# Side-chain replacements in a minibinder against CheW

A binder to this site on CheW, a chemotaxis protein from a Nitrospinota bacterium, faces a mixed surface: nonpolar side chains on strands and loops lie among lysine, arginine and amide groups. Covering the former releases water favorably, whereas burying the latter without partners is costly. All structures and outcomes here are computed, and experiments might show different effects.

Target sequence: MMKEYVIFSVGGAWYAFPILNIAFPIMSIGTGKAEKSVMQVQPLPRQGQFMKGLANVHGEICVVLSISAILGLDHGNDDFGVGEGIFFRHTNGYTYGFLLETVPDIISISTDDIEPVPHSLGEAGAHLLVGVYQRENGPLLGMLNPALLVDAARA

Starting binder, 66 residues: MEGYKFSVELEKDEDGDDVHVIQVEEPDGEIHTLNIIPASMGFSDKELEAKKKIVAMIYKEMVVDR

The predicted pose of the binder on its target:
């Protein structure tokens, strides 16, 4: 079965999110220094390393998370000023977002070609992958489940 | 939440435009802004109160009850 994924890099590694159940079209979200017309993430006091803050997306209050922190990557590439927000509705009733540094590519992947995460994969965050996909002419993709990322961030 | 007070205040941003600010006053008296909503979005007082309650629930779950 062919399904569509957004693909992106974090910390030099490549990942994919499924797009079937995104809450909104992908949109630009500011993290403090963005222009006034861009929706903004408001940080919370003592929010911890996994959270970037709250955003008001078309009147809905959403929780924005740090994908690099959740994956256990050293941050520094979390501070890009404006990110491309991808949002997912969680079964706990909240909508959660992740910010991508650049506009992601969208590709179609046969789910039959997604393989189990190999034991030898030593990448940070490997326990959060639901599979891997080897592109014919590109780096390996770590296949993510947004709900697992949210669960990991709920410390 | 005992000792925590949540409010929605009408304020001016850096450009002089009206914004609704959802705030928390912590038990120690410190006040923090949790969300900023442009007044131009036109939300009613009832809608703003509902947003404040959602923000308060998130703050409790993600910050206070960690």
């Amino acid at each position: 079965m062919m399904k569509e994924y957004v693909i992106f890099s974090v910390g030099g590694a490549w990942y994919a999110f499924p797009i079937l159940n995104i809450a909104f079209p992908i949109m630009s979200i500011g993290t403090g220094k963005a222009e006034k017309s861009v929706m903004q993430v408001q940080p919370l006091p003592r929010q911890g390393q996994f959270m970037k803050g709250l955003a008001n997306v078309h009147g809905e209050i959403c929780v924005v998370l740090s994908i690099s922190a959740i994956l256990g990557l050293d941050h520094g590439n979390d501070d890009f000023g404006v990110g491309e927000g991808i949002f997912f509705r969680h079964t706990n009733g909240y909508t959660y977002g992740f910010l991508l540094e650049t506009v992601p590519d969208i590709i179609s992947i046969s789910t039959d070609d997604i393989e189990p995460v190999p034991h030898s994969l030593g990448e940070a965050g490997a326990h959060l992958l639901v599979g891997v996909y080897q592109r014919e002419n590109g780096p390996l993709l770590g296949m993510l489940n947004p709900a697992l990322l949210v669960d990991a961030a709920r410390a | 939440m005992e000792g925590y007070k949540f409010s929605v205040e009408l304020e001016k941003d850096e450009d002089g435009d009206d914004v609704h600010v959802i705030q928390v006053e912590e038990p120690d008296g410190e006040i923090h802004t949790l969300n900023i909503i442009p007044a131009s979005m036109g939300f009613s007082d009832k809608e703003l109160e509902a947003k404040k309650k959602i923000v308060a629930m998130i703050y409790k779950e993600m910050v206070v009850d960690r």

Each mutant carries a replacement in the binder and is compared with the reference, the best design so far.

## 1. p.Glu61His

Binder Glu61, in the helix, lies against target Tyr94 and hydrogen-bonds to it. With histidine, predicted binding is reduced. His61 still touches Tyr94 and bonds to target Arg154, but the Tyr94 hydrogen bond disappears, as do contacts from binder Ile54 and Ile58 to target Ile61 and Leu54, respectively. These losses probably outweigh the gains.

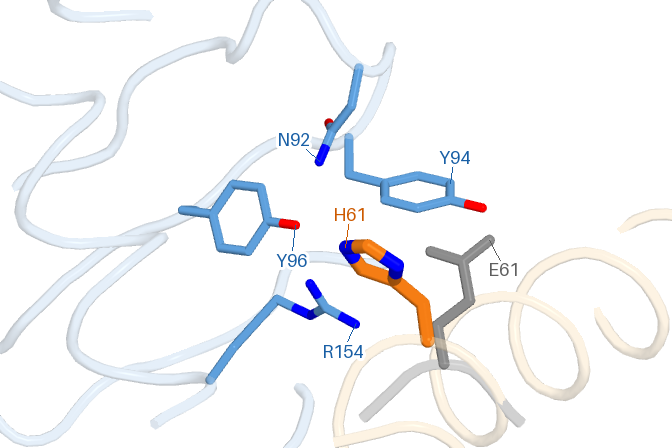
Binder p.Glu61His (old side chain gray, new orange) is shown with target Asn92, Tyr94, Tyr96 and Arg154 (blue). Only one of the repeated predictions is pictured each time, with dashes for its possible hydrogen bonds; the description keeps to bonds found in a majority of the models.

## 2. p.Asn35Phe

Binder Asn35, on the third strand, only grazes target Gln42, Leu54, Ala55, Asn56 and Ile61. The mutant ranks about level with the reference and is not kept. The ring rests against all five residues, but binder Glu61 loses its hold on target Tyr94, possibly cancelling the benefit.

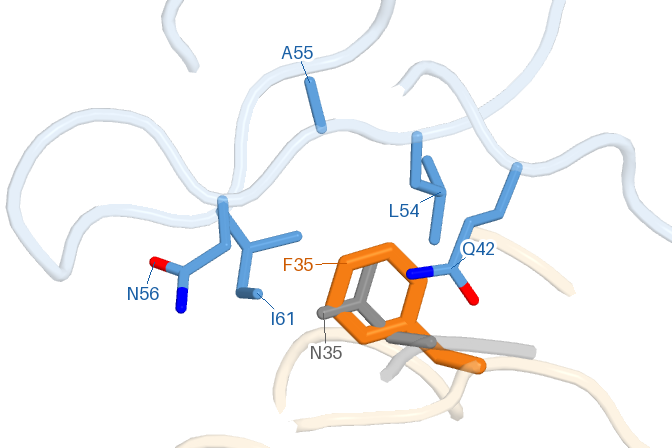
Binder p.Asn35Phe is shown with target Gln42, Leu54, Ala55, Asn56 and Ile61.

## 3. p.Ile54Ala

Binder Ile54, in the helix, touches target Ile61. Truncation leaves predicted binding essentially unchanged. Alanine makes no steady target contact, suggesting that the isoleucine contributes little.

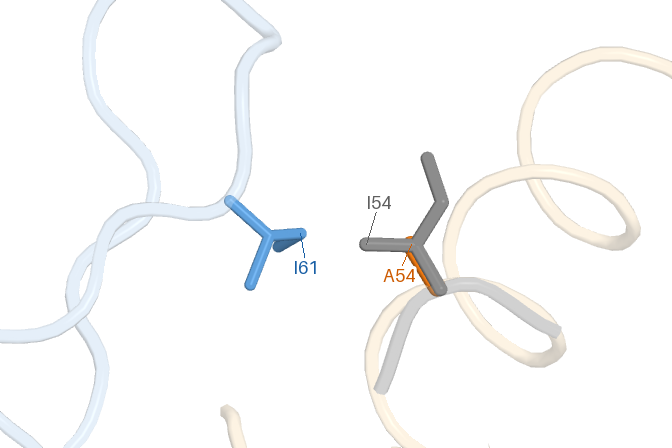
Binder p.Ile54Ala is shown with target Ile61.

## 4. p.Tyr59Phe

Binder Tyr59, in the helix, covers target Pro45 and hydrogen-bonds to target Arg46. Removing its hydroxyl is predicted to improve binding, and this mutant becomes the reference. Phe59 keeps the proline contact without the hydrogen bond. The hydroxyl may have cost more to desolvate than that bond repaid.

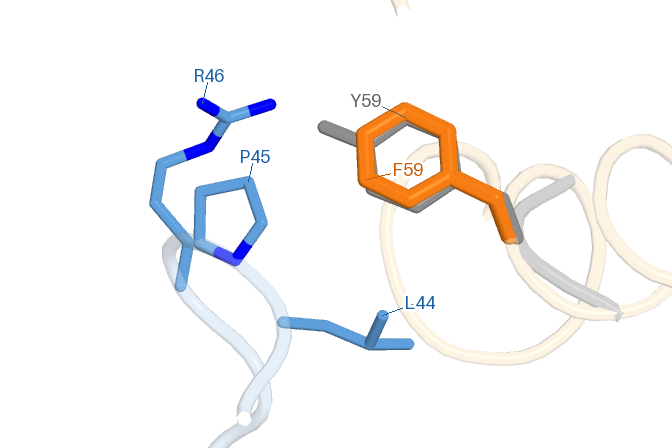
Binder p.Tyr59Phe is shown with target Leu44, Pro45 and Arg46.

## 5. p.Leu34Lys

Binder Leu34, on the third strand, sits against target Leu44 and Pro45. Lysine is strongly disfavored by the calculation. It leaves both partners and merely brushes target Gln42. The binder shifts, making new contacts elsewhere but losing those from its Met41 to target His58 and its Glu61 to target Arg154. A charge is probably ill suited to this nonpolar patch.

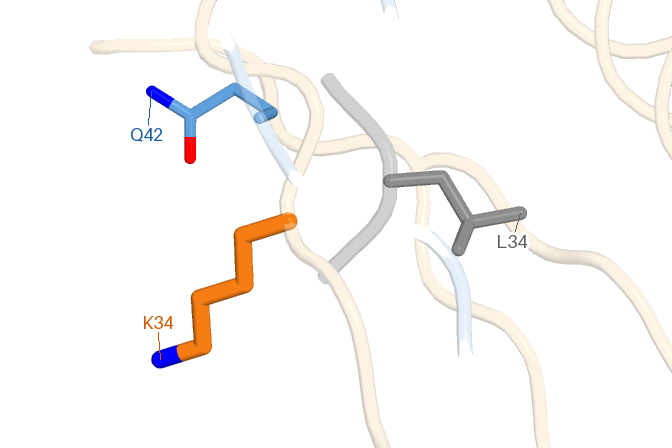
Binder p.Leu34Lys is shown with target Gln42, with the old binder superimposed on the new pose.

## 6. p.His32Tyr

Binder His32, on the same strand, also touches target Pro45. Tyrosine makes no appreciable difference to predicted binding. It retains the contact, so either ring seems adequate against the proline.

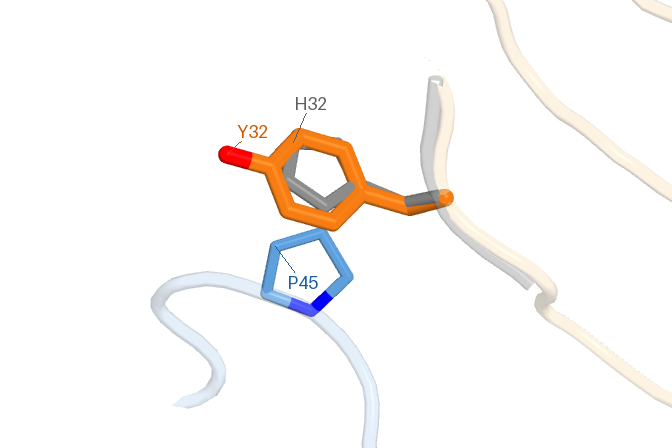
Binder p.His32Tyr is shown with target Pro45.

## 7. p.Ile36Val

Binder Ile36, on the third strand, has only a glancing contact with target Gln42. Predicted binding is unchanged by valine. The shorter side chain is equally peripheral, so the missing carbon probably covered little of the target.

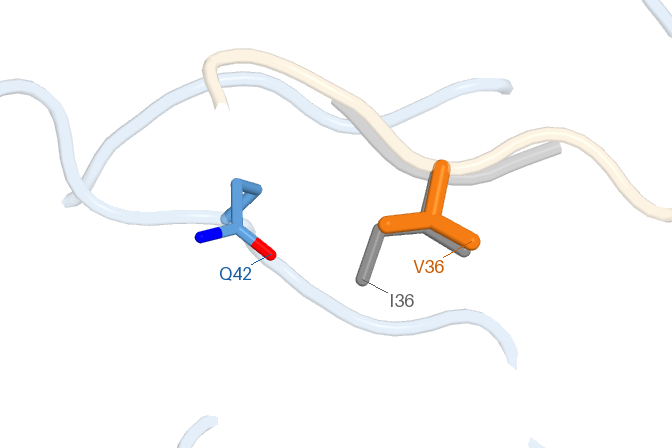
Binder p.Ile36Val is shown with target Gln42.

## 8. p.Lys51Arg

Binder Lys51, in the helix, lies against target Gly59 and hydrogen-bonds to its backbone. The calculation has no clear preference between lysine and arginine. Arg51 preserves the bond and leans on target Ile61, suggesting that either long, basic donor serves.

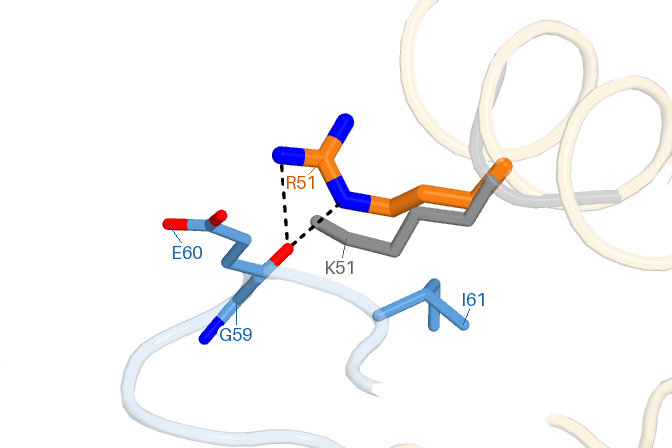
Binder p.Lys51Arg is shown with target Gly59, Glu60 and Ile61.

## 9. p.Asn35Phe

This replacement recurs in the reference carrying Phe59, where binder Asn35 hydrogen-bonds to the backbone of target Leu54. Here predicted binding is improved, and Phe35 is carried forward. The ring gives up that bond but covers target Leu54, Ala55, Asn56 and Ile61. Unlike in mutant 2, no contact is lost elsewhere, which may let the added nonpolar burial pay off.

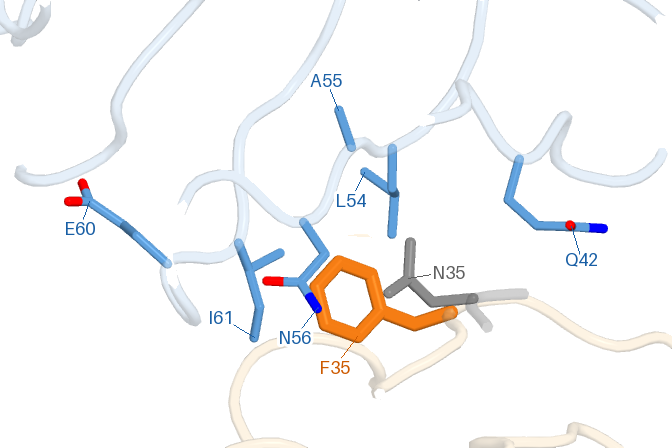
Binder p.Asn35Phe is shown with target Gln42, Leu54, Ala55, Asn56, Glu60 and Ile61.

## 10. p.Leu34Gln

Binder Leu34 contacts target Leu44 and Pro45. Glutamine is predicted to impair binding severely. The mutant cannot be placed reliably on the target, so its contacts are unknown. Together with the lysine result, this suggests that the patch rejects polar groups even when they are uncharged.

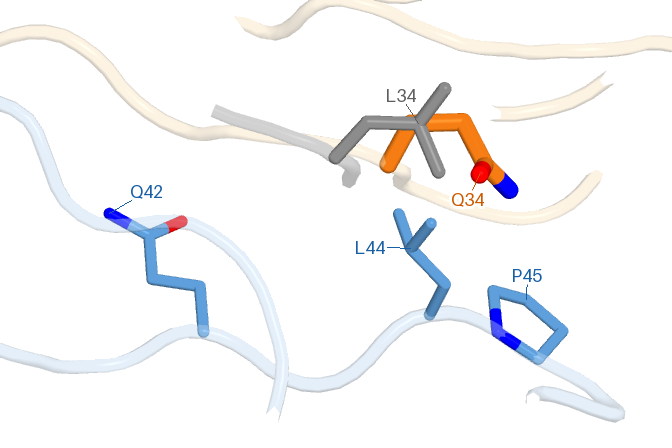
Binder p.Leu34Gln is shown with target Gln42, Leu44 and Pro45.

## 11. p.Phe35Ile

Binder Phe35 spans target Leu54, Ala55, Asn56 and Ile61. The isoleucine mutant ranks about the same, and phenylalanine stays. Ile35 reaches the same residues, although binder Lys51 and Ile54 lose touch with target Ile61. Nonpolar bulk appears to matter more than aromaticity.

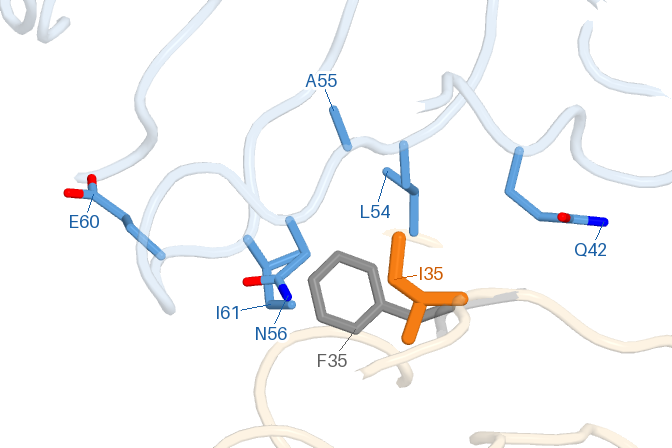
Binder p.Phe35Ile is shown with target Gln42, Leu54, Ala55, Asn56, Glu60 and Ile61.

## 12. p.Ile54Lys

Binder Ile54 rests against target Ile61. Lysine is favored by the calculation and joins the reference. It keeps that contact and extends to target Tyr94. Its methylene chain plausibly covers both residues while the charged tip stays solvated.

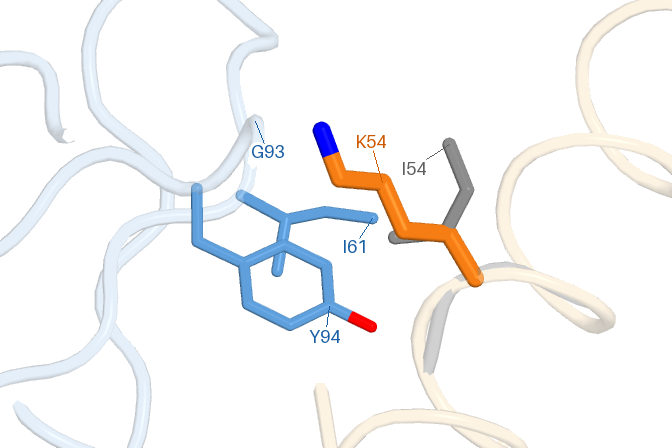
Binder p.Ile54Lys is shown with target Ile61, Gly93 and Tyr94.

## 13. p.Asp15Arg

Binder Asp15, in a loop, forms a salt bridge with target Lys36. Reversing the charge has little effect on predicted binding. Arg15 only skims target Ser37, and the bridges from binder Asp13 and Asp17 to Lys36 vanish too. These ion pairs probably add little, perhaps because water competes for them.

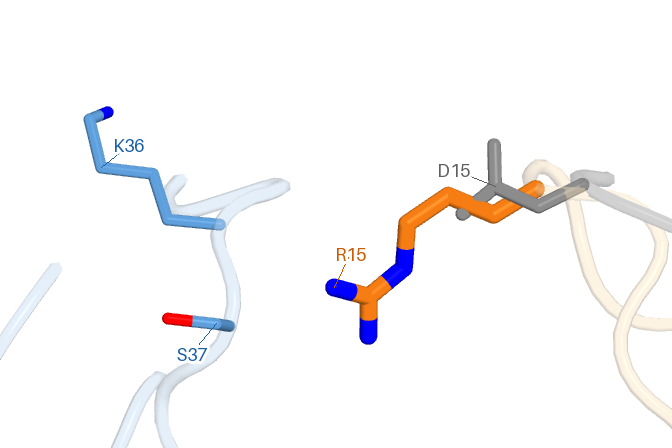
Binder p.Asp15Arg is shown with target Lys36 and Ser37.

## 14. p.Pro38Val

Binder Pro38, on the third strand, makes only marginal contact with target Asn56. Valine is expected to hurt binding greatly. It has no steady target partner, and the contacts do not explain so large an effect. Proline may hold the backbone in a shape that positions the neighboring interface residues.

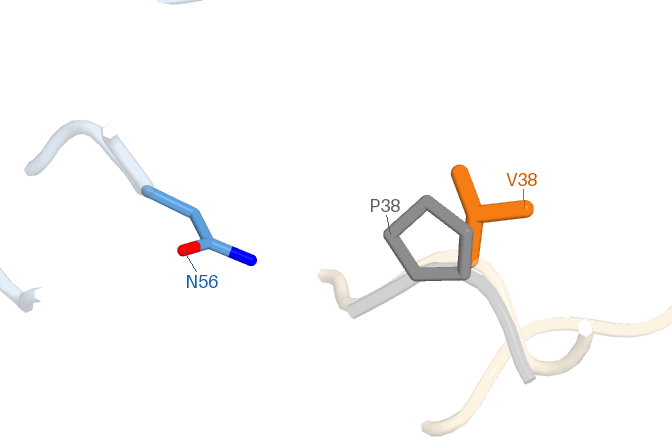
Binder p.Pro38Val is shown with target Asn56.

## 15. p.Leu34Met

Binder Leu34 nestles against target Leu44 and Pro45. With methionine, predicted binding holds steady, and leucine is retained. Met34 keeps both contacts, amid small rearrangements elsewhere. Set beside lysine and glutamine, this points to a need for hydrophobicity, with some latitude in shape.

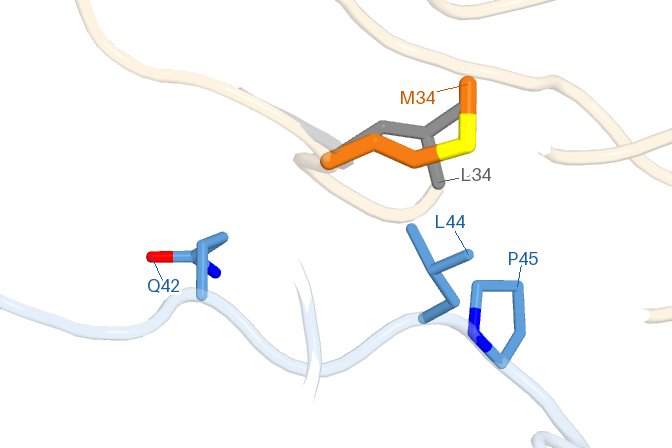
Binder p.Leu34Met is shown with target Gln42, Leu44 and Pro45.

## 16. p.Lys54Ser

Binder Lys54 lies across target Ile61 and Tyr94. The serine mutant ranks lower. Ser54 touches only Ile61, the binder's third strand rearranges its backbone hydrogen bonds, and binder Met41 leaves target His58. Since isoleucine and alanine also miss Tyr94, reaching that ring is a likely source of lysine's advantage.

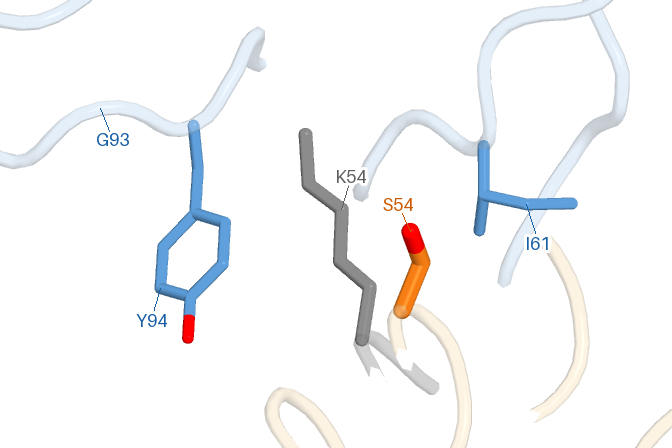
Binder p.Lys54Ser is shown with target Ile61, Gly93 and Tyr94.

## 17. p.Glu26Val

Binder Glu26, on the second strand, forms a salt bridge with target Arg46. Valine is expected neither to help nor to hurt binding. It has no steady target contact, while binder Phe59 and Val63 gain contacts with target Leu44 and Gln47, respectively. The bridge seems dispensable, or is offset by this packing.

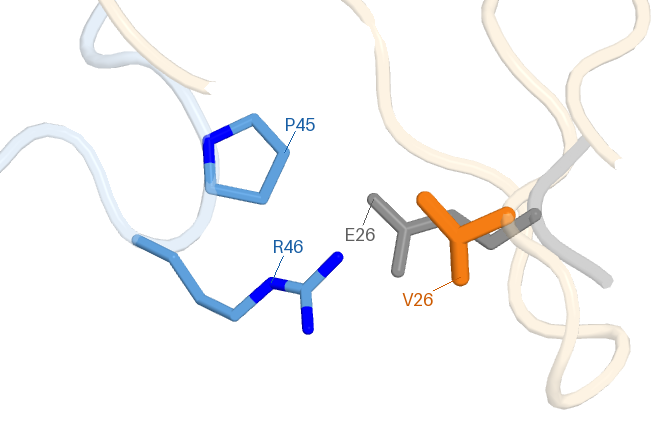
Binder p.Glu26Val is shown with target Pro45 and Arg46.

## Final design and site preferences

The best design is mutant 12, which carries p.Asn35Phe + p.Ile54Lys + p.Tyr59Phe. It ranks far above the starting binder, and its interface is predicted with confidence.

Final sequence: MEGYKFSVELEKDEDGDDVHVIQVEEPDGEIHTLFIIPASMGFSDKELEAKKKKVAMIFKEMVVDR

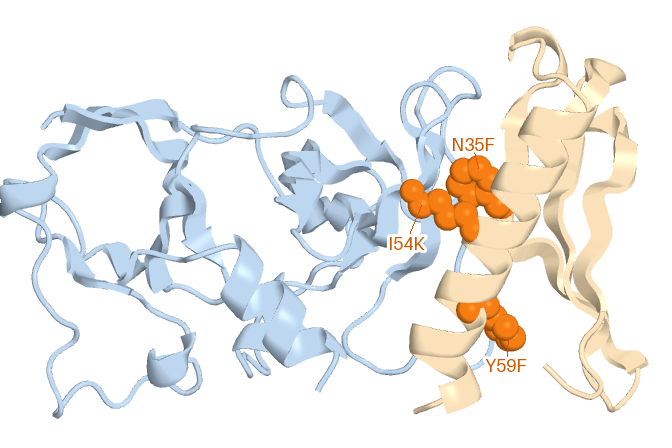
The final complex is shown with the target pale blue, the binder pale orange and the replaced side chains as orange spheres.

The predictions favor nonpolar coverage of two target patches. At Leu44 and Pro45, they call for leucine or methionine at binder position 34 and phenylalanine over tyrosine at 59, while histidine or tyrosine serves at 32. Around target Leu54 and Ile61, they favor phenylalanine or isoleucine at binder position 35, although the gain from phenylalanine appears only with Phe59 present. Binder Val55 and Ile58 also cover this patch but are untested.

Toward target Tyr94, the calculation prefers a long lysine at binder position 54 and glutamate over histidine at 61. Lysine or arginine at 51 can bond to the backbone of target Gly59. The salt bridges from the binder to target Lys36 and Arg46 appear individually expendable. The main changes to avoid, on these predictions, are a polar or charged residue at binder position 34, shortening Lys54 to serine, and exchanging Pro38 for valine despite its slight contact with the target.